Designing a nanobody against ErpA

This site on ErpA, an iron-sulfur cluster insertion protein from Actinomycetota, mixes aromatic and aliphatic side chains with several carboxylates. The chemical problem is to cover the greasy surface without stripping water from charged groups and leaving them unpaired.

The target sequence is: MITLTDTAAVKVKQLLEAEGATELALRVAVRPGGCSGFSYEMYFDGDVASDDQTLTFGDVRVVVDPASAQLLEGASLDYKDGLQDAGFAINNPNASRTCGCGNSFS

The starting nanobody is: QLQLVESGGGLVQPGGSLRLSCAASGFSIENYSMAWVRQPHGKGLEYIATIDAFLHNEYYSDSVKGRFTISRDNAKNTLYLQMNSLKPEDTAMYYCARLTIYNYREIDYKGQGTQVTVSS

This is the structural model for those sequences.
């Protein structure tokens, strides 16, 4: 299953609170596309299917569809709060190659 | 008050280049998915480039892929569209858009636009 670091969970919570949308879950998905054949998508979603993988990290719910869950096994979502390069990053041990942007794999 | 102000449009010859800018105020663009959409005269809106808030994935329509590049400068709170190899078919009003937090393909706010005209 995918995991969230503490910094990622805090940042997601902050974004949800800023929009008054704390009931929504963070959806993490793998879709065809990107520079390497698969790409990650992330968005807030209120529609949780019965077969979604549902996880909780702090006060943040994360949902992953069954197909994406296979491709995200053992992956971690982190948030880097650097001066030059703030943003979310996924480390996915299932990827044999990542795009230079880090947001697609094959 | 949320505001998106586009600039950088104009008249350019085929094969030319332009860079559009979108100055945002009232929110931080690093926290939202942002898009460029365009509307040719008498036609509907076309999503042409998107950069998402979470992973900074860039998406392009087939009509502009390889020619246009979306980017942003978070310190200036500004979104950019670099347009190269422009064609007459690229003539349109170009809009900067902020997308919703629930569906990064749905417009939350849109600016007033900047006209791009490509003709010889």
């Amino acid at each position: 299953m995918i995991t969230l670091t503490d910094t990622a969970a805090v940042k997601v919570k902050q974004l949800l609170e800023a929009e008054g949308a704390t009931e929504l879950a963070l959806r993490v998905a793998v879709r065809p596309g990107g520079c390497s054949g698969f790409s990650y998508e992330m968005y807030f979603d209120g529609d949780v299917a019965s077969d979604d993988q549902t996880l909780t990290f702090g006060d943040v719910r994360v949902v992953v569809d069954p197909a994406s869950a296979q491709l995200l096994e053992g992956a971690s979502l982190d948030y880097k709060d650097g001066l030059q390069d703030a943003g979310f990053a996924i480390n996915n041990p299932n990827a044999s190659r990542t795009c230079g942007c880090g947001n697609s794999f094959s | 008050q949320l505001q998106l102000v586009e600039s950088g449009g104009g008249l350019v010859q085929p094969g030319g280049s332009l860079r559009l800018s979108c100055a945002a105020s009232g929110f931080s663009i690093e926290n939202y998915s942002m898009a460029w959409v365009r509307q040719p005269h008498g036609k509907g809106l076309e999503y042409i480039a998107t950069i998402d808030a979470f992973l900074h994935n860039e998406y392009y329509s087939d009509s502009v892929k390889g020619r246009f590049t979306i980017s942003r400068d978070n310190a200036k709170n500004t979104l950019y569209l670099q347009m190269n190899s422009l064609k007459p078919e690229d003539t349109a009003m170009y809009y900067c858009a902020r997308l919703t937090i629930y569906n990064y393909r749905e417009i939350d706010y849109k600016g007033q636009g900047t006209q791009v005209t490509v003709s010889s």

All structures and outcomes here are computed predictions, with no binding measurements behind them. Numbering runs sequentially along each chain and follows no antibody scheme. Each mutant is made from and compared with the template, meaning the best design so far.

1. F54R is predicted to destabilize the complex. The nanobody's F54 lies against target L26, M42, Y43, F44 and F88, and shares a backbone hydrogen bond with F88. The arginine mutant cannot be placed reliably, so its contacts are unknown, but burying a charge among these hydrophobic residues is probably costly. The template keeps F54.

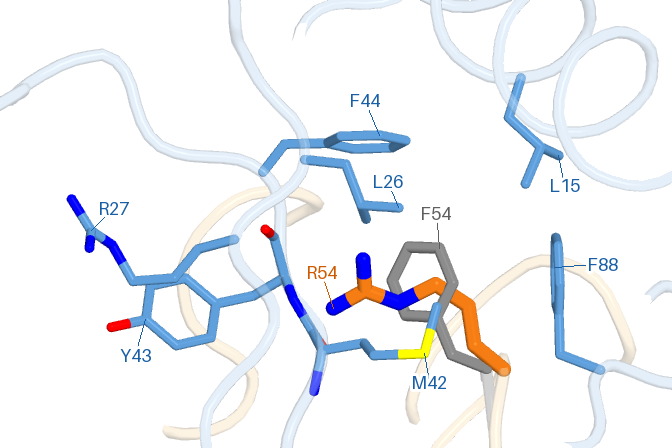
F54R is overlaid on the earlier pose near target M42, F44 and F88, with the old side chain gray, the new one orange and target residues blue. In every panel, a dashed line is a polar contact in that particular model; the text follows the consensus of the predictions, so the two can differ.

2. L55M leaves predicted binding about the same. Leucine touches target Y40, M42, F88, I90 and N103, and methionine retains all but F88, along with the backbone hydrogen bond to target N103. Another flexible hydrophobe seems adequate here, but L55 stays.

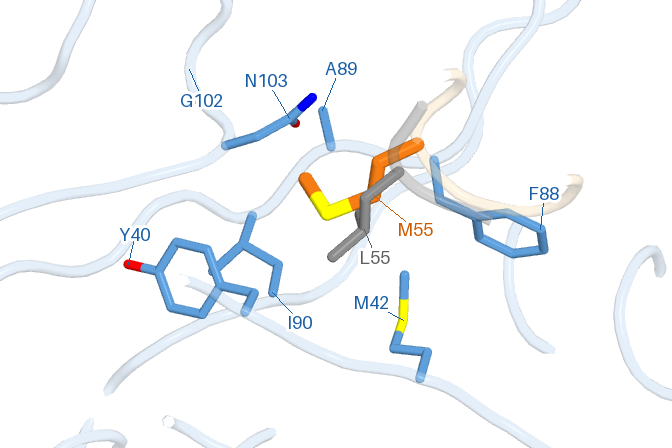
L55M is shown with target Y40, M42, F88, I90 and N103.

3. With Y104W, the nanobody is about as likely to bind, by the model. Tyrosine has no persistent partner, whereas tryptophan reaches target E41 and Y43. The added contact brings no evident benefit, and the swap is dropped.

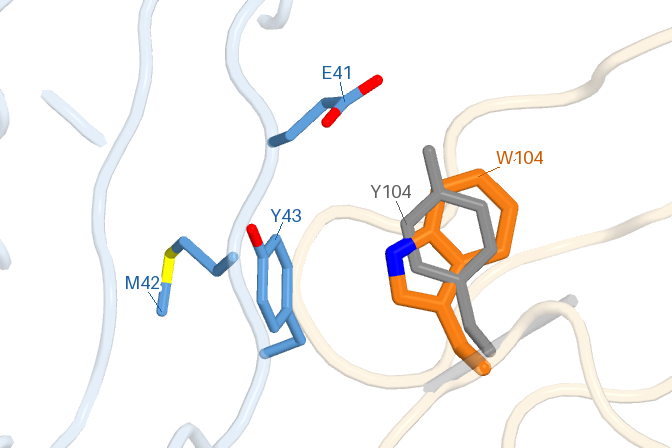
Y104W is shown beside target E41, M42 and Y43.

4. N31L makes no appreciable difference to predicted binding. Both side chains rest on target L15, while the nanobody's F54 loses contact with target Y43. A greasier partner for L15 apparently offers no net gain at this position, so N31 remains.

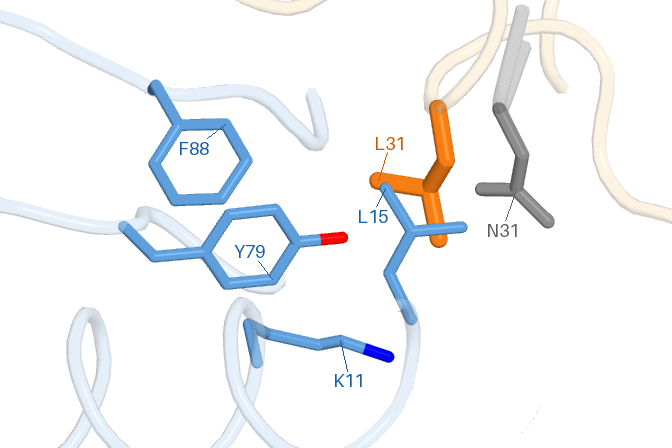
N31L appears with target K11, L15, Y79 and F88.

5. Y102R and Y104E together are predicted to boost binding. Arginine leans on target L24 as tyrosine does, position 104 still lacks a steady partner, and the backbone hydrogen bond from nanobody F54 to target F88 disappears. These contacts don't explain the gain, and neither swap can be credited alone. Both enter the template.

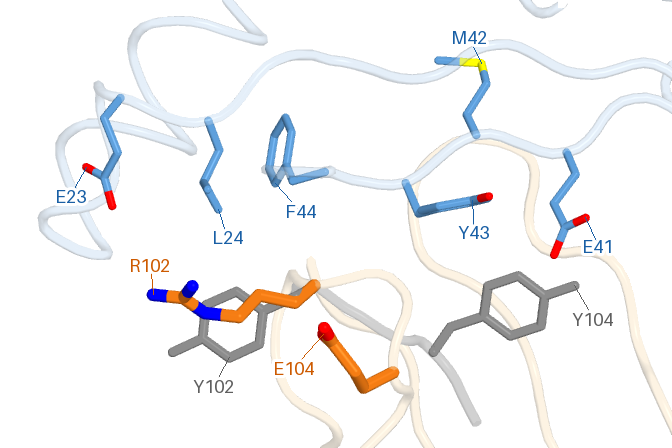
Y102R and Y104E are shown with target E23, L24, E41 and Y43.

6. N103R, on the nanobody, is predicted to stabilize the complex. Asparagine touches target Y43 and pairs its backbone with that of F44. Arginine gives up that pairing but keeps the Y43 contact, adding a hydrogen bond to Y43 and a salt bridge to target D45. These plausibly outweigh its approach to positively charged target R27 and the loss of contact between nanobody R102 and target L24. R103 is carried forward.

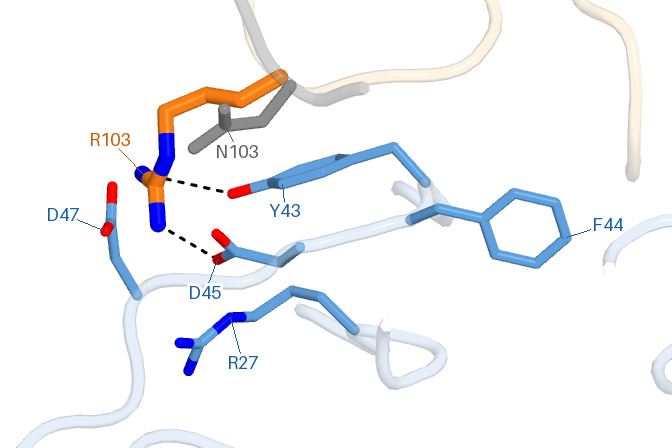
Nanobody N103R is shown among target R27, Y43, F44 and D45.

7. F54V makes the nanobody far less likely to bind, by the model. In this template the ring spans target L15, L26, M42, Y43, F44 and F88, while the valine mutant has no trustworthy placement. Valine is hydrophobic, but its short, beta-branched side chain may not reach far enough into this patch. The swap is rejected.

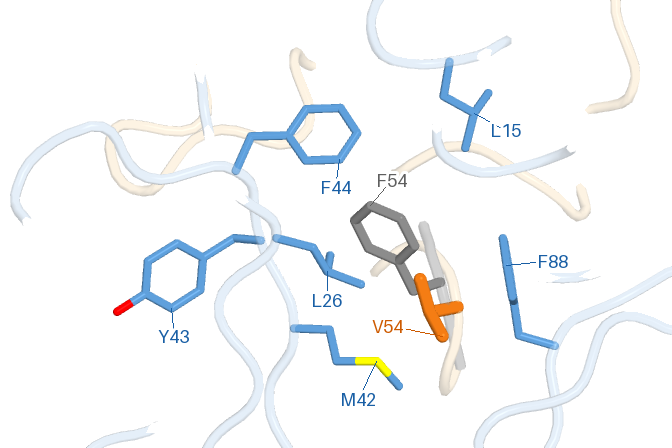
F54V appears with target L15, L26, M42, Y43, F44 and F88.

8. R103I is predicted to diminish binding. Isoleucine still lies on target Y43 but forms neither the hydrogen bond to it nor the salt bridge to D45. Nanobody R102 regains target L24 without making up the difference. This suggests that arginine's polar tip matters, and R103 stays.

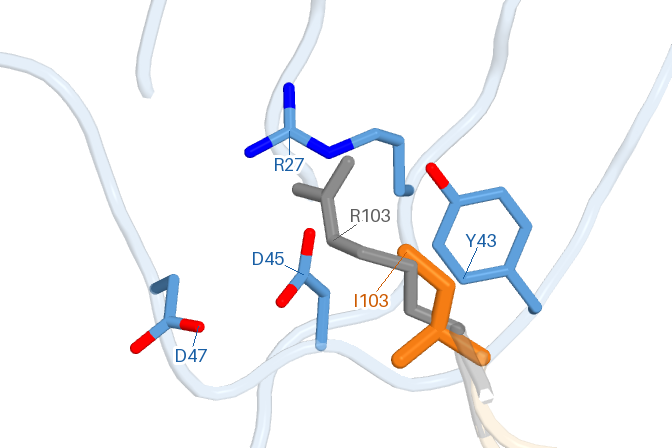
R103I is shown near target R27, Y43, D45 and D47.

9. L55F has essentially no effect on the predicted stability of the complex. The ring keeps leucine's contacts with target Y40, M42, F88 and I90 and extends to L77, while nanobody F54 loses target Y43. As with methionine, the site seems tolerant of different hydrophobic shapes. The template retains L55.

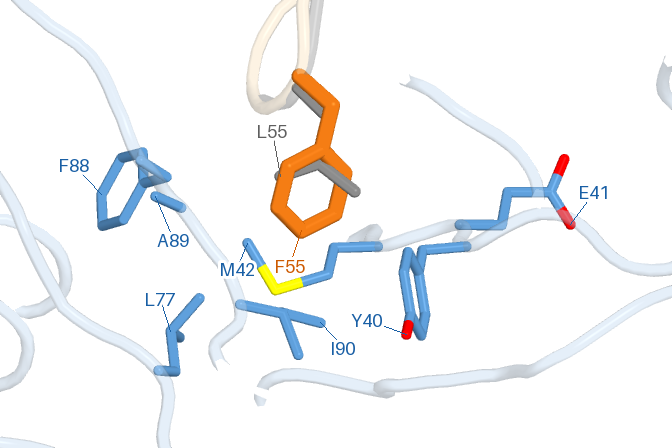
L55F appears among target Y40, M42, L77, F88 and I90.

10. The I101V mutant is neither more nor less likely to bind, by the model. Valine preserves the contacts with target E19 and F44, including the backbone hydrogen bond to F44, and nanobody R102 picks up target L24. Isoleucine's extra carbon looks dispensable, though I101 is kept.

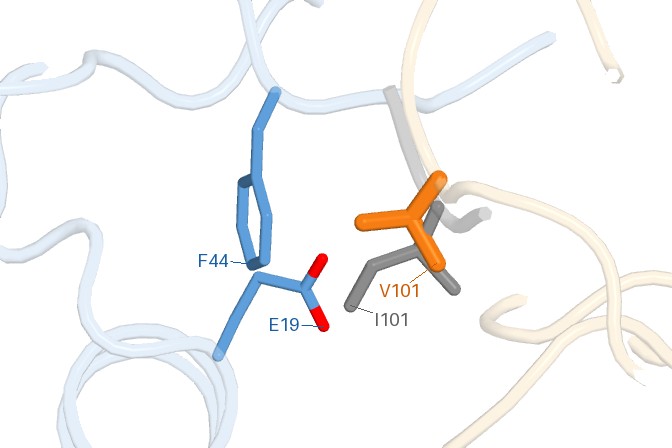
I101V is shown with target E19 and F44.

11. R105Y is predicted to destabilize the complex. Arginine forms a salt bridge with target E41, whereas tyrosine only grazes target M42 and Y43. The likely cost is a charge pair given up for very little packing, so R105 remains.

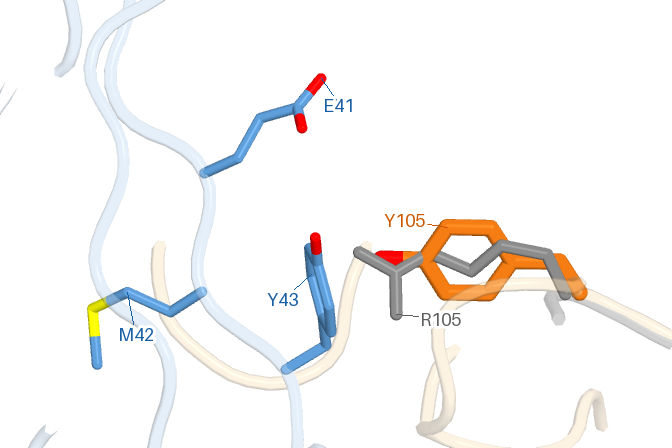
R105Y appears beside target E41, M42 and Y43.

12. F54L makes the nanobody more likely to bind, by the model. Leucine holds on to target M42 and F88 but loses L15, L26, Y43 and F44. Elsewhere, nanobody L55 gains target E41 and nanobody R102 gains target L24. The contacts alone don't account for the result. Leucine may offer the reach that valine lacks, without arginine's charge, while letting its neighbors settle more easily than the ring does. L54 joins the template.

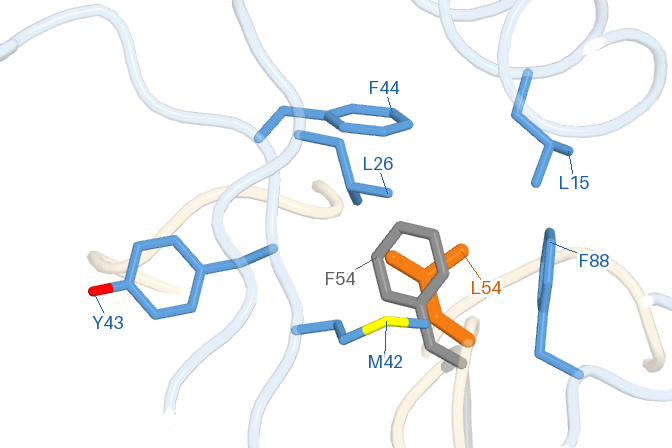
F54L is shown with target L15, L26, M42, Y43, F44 and F88.

13. H56G combined with R102Y is predicted to diminish binding. Histidine skims target A86, G87 and N103, glycine skims only N103, and either residue at 102 touches target L24. Nanobody Y32 gains packing and a hydrogen bond with target E19, but nanobody R103 comes close to target R31. Charge repulsion or a looser loop could be responsible, and the swaps cannot be separated. Neither is kept.

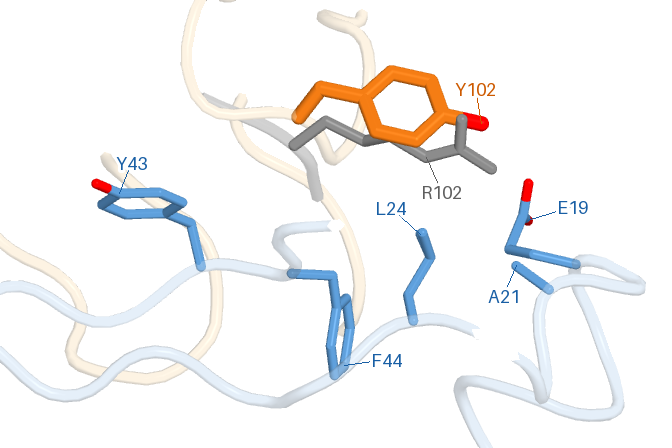
R102Y is shown near target E19, A21, L24, Y43 and F44.

14. With L99E, the nanobody is less likely to bind, by the model. Neither residue makes lasting contact with ErpA, so the interface offers no direct explanation. Glutamate might disturb the nanobody's own loop packing or be repelled by the acidic site from a distance. L99 stays.

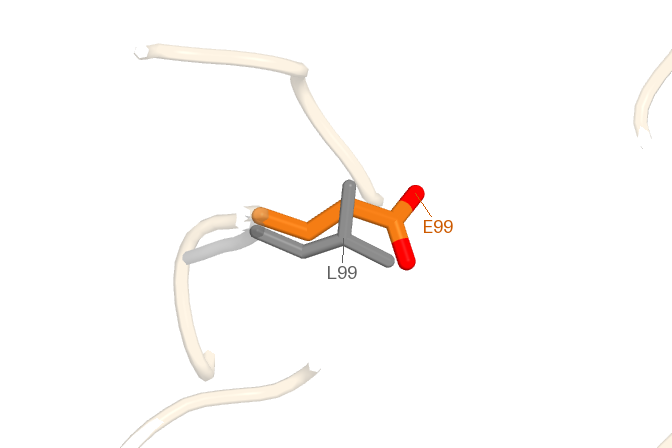
L99E is shown with no target residue close enough to draw.

15. S28H is neutral for predicted binding. Neither serine nor histidine engages the target consistently, which fits a position outside the working interface. The template is unchanged.

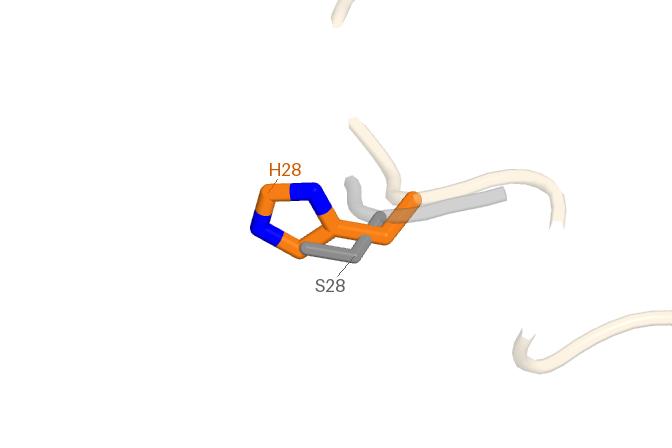
S28H appears with no target residue within drawing range.

16. E30I and A53M together are predicted to stabilize the complex. Isoleucine settles on target A86, which glutamate only brushes, and methionine reaches target L15 and F44, where alanine has no steady contact. Nanobody Y32 gains packing and a hydrogen bond with target E19, and nanobody L54 gains target Y43, although I101 loses its backbone bond to target F44. Fuller hydrophobic coverage is a reasonable explanation, with each swap's share unknown. Both are carried forward.

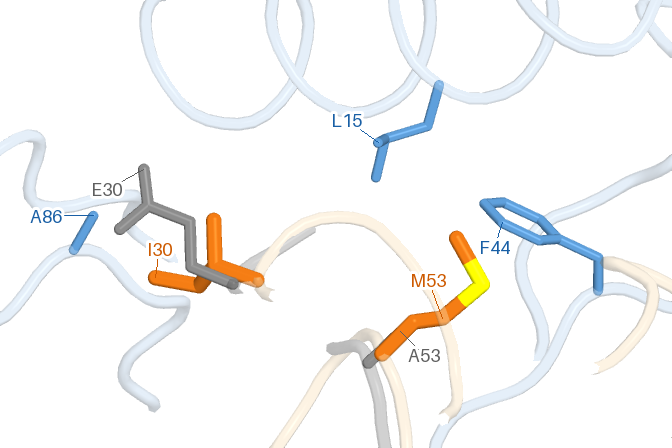
A53M and E30I are shown with target L15, F44 and A86.

17. R98K leaves the nanobody about equally likely to bind, by the model. Both residues form a salt bridge with target E19, suggesting that either positive group will serve. R98 is retained.

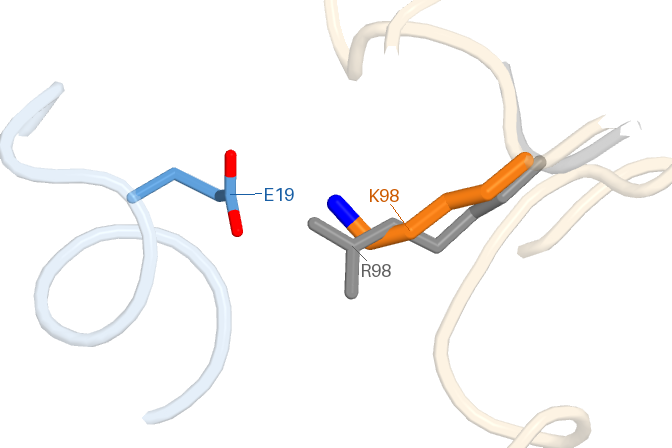
R98K is shown beside target E19.

The best design overall carries E30I, A53M, F54L, Y102R, N103R and Y104E, and by the model it is far more likely to bind than the starting nanobody. Its interface is predicted with confidence.

Its sequence is: QLQLVESGGGLVQPGGSLRLSCAASGFSIINYSMAWVRQPHGKGLEYIATIDMLLHNEYYSDSVKGRFTISRDNAKNTLYLQMNSLKPEDTAMYYCARLTIRREREIDYKGQGTQVTVSS

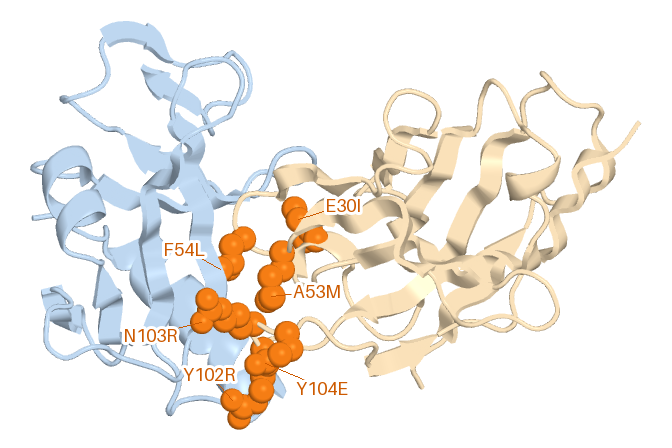
The final complex is shown with ErpA pale blue, the nanobody pale orange and the side chains that differ from the start as orange spheres.

The predictions favor a hydrophobic center built from nanobody positions 53 to 55, covering target L15, Y40, M42, Y43, F44, F88 and I90. Position 54 is selective: leucine does best, phenylalanine is workable, and arginine and especially valine do poorly. Position 55 accepts leucine, methionine or phenylalanine. M53 and I30 are favored as a pair, and isoleucine or valine at 101 suits target F44.

Around that center, the predictions favor positive side chains facing the target's acids: arginine or lysine at 98 for target E19, and arginine at 103 and 105. The case for the latter two rests on the swaps, since their salt bridges to target D45 and E41 do not appear in the final interface. Nanobody R102 and E104 are supported only jointly. In the final model, nanobody N31, Y32 and N57 also supply hydrogen bonds, respectively to target K11, to E19, and to Y40 and N103.

By the model, the things to avoid are a charged or very short side chain at 54, uncharged replacements for the arginines at 103 and 105, glutamate at 99, and H56G combined with R102Y. Larger rings at 55 or 104 reach additional target residues but bring no predicted gain.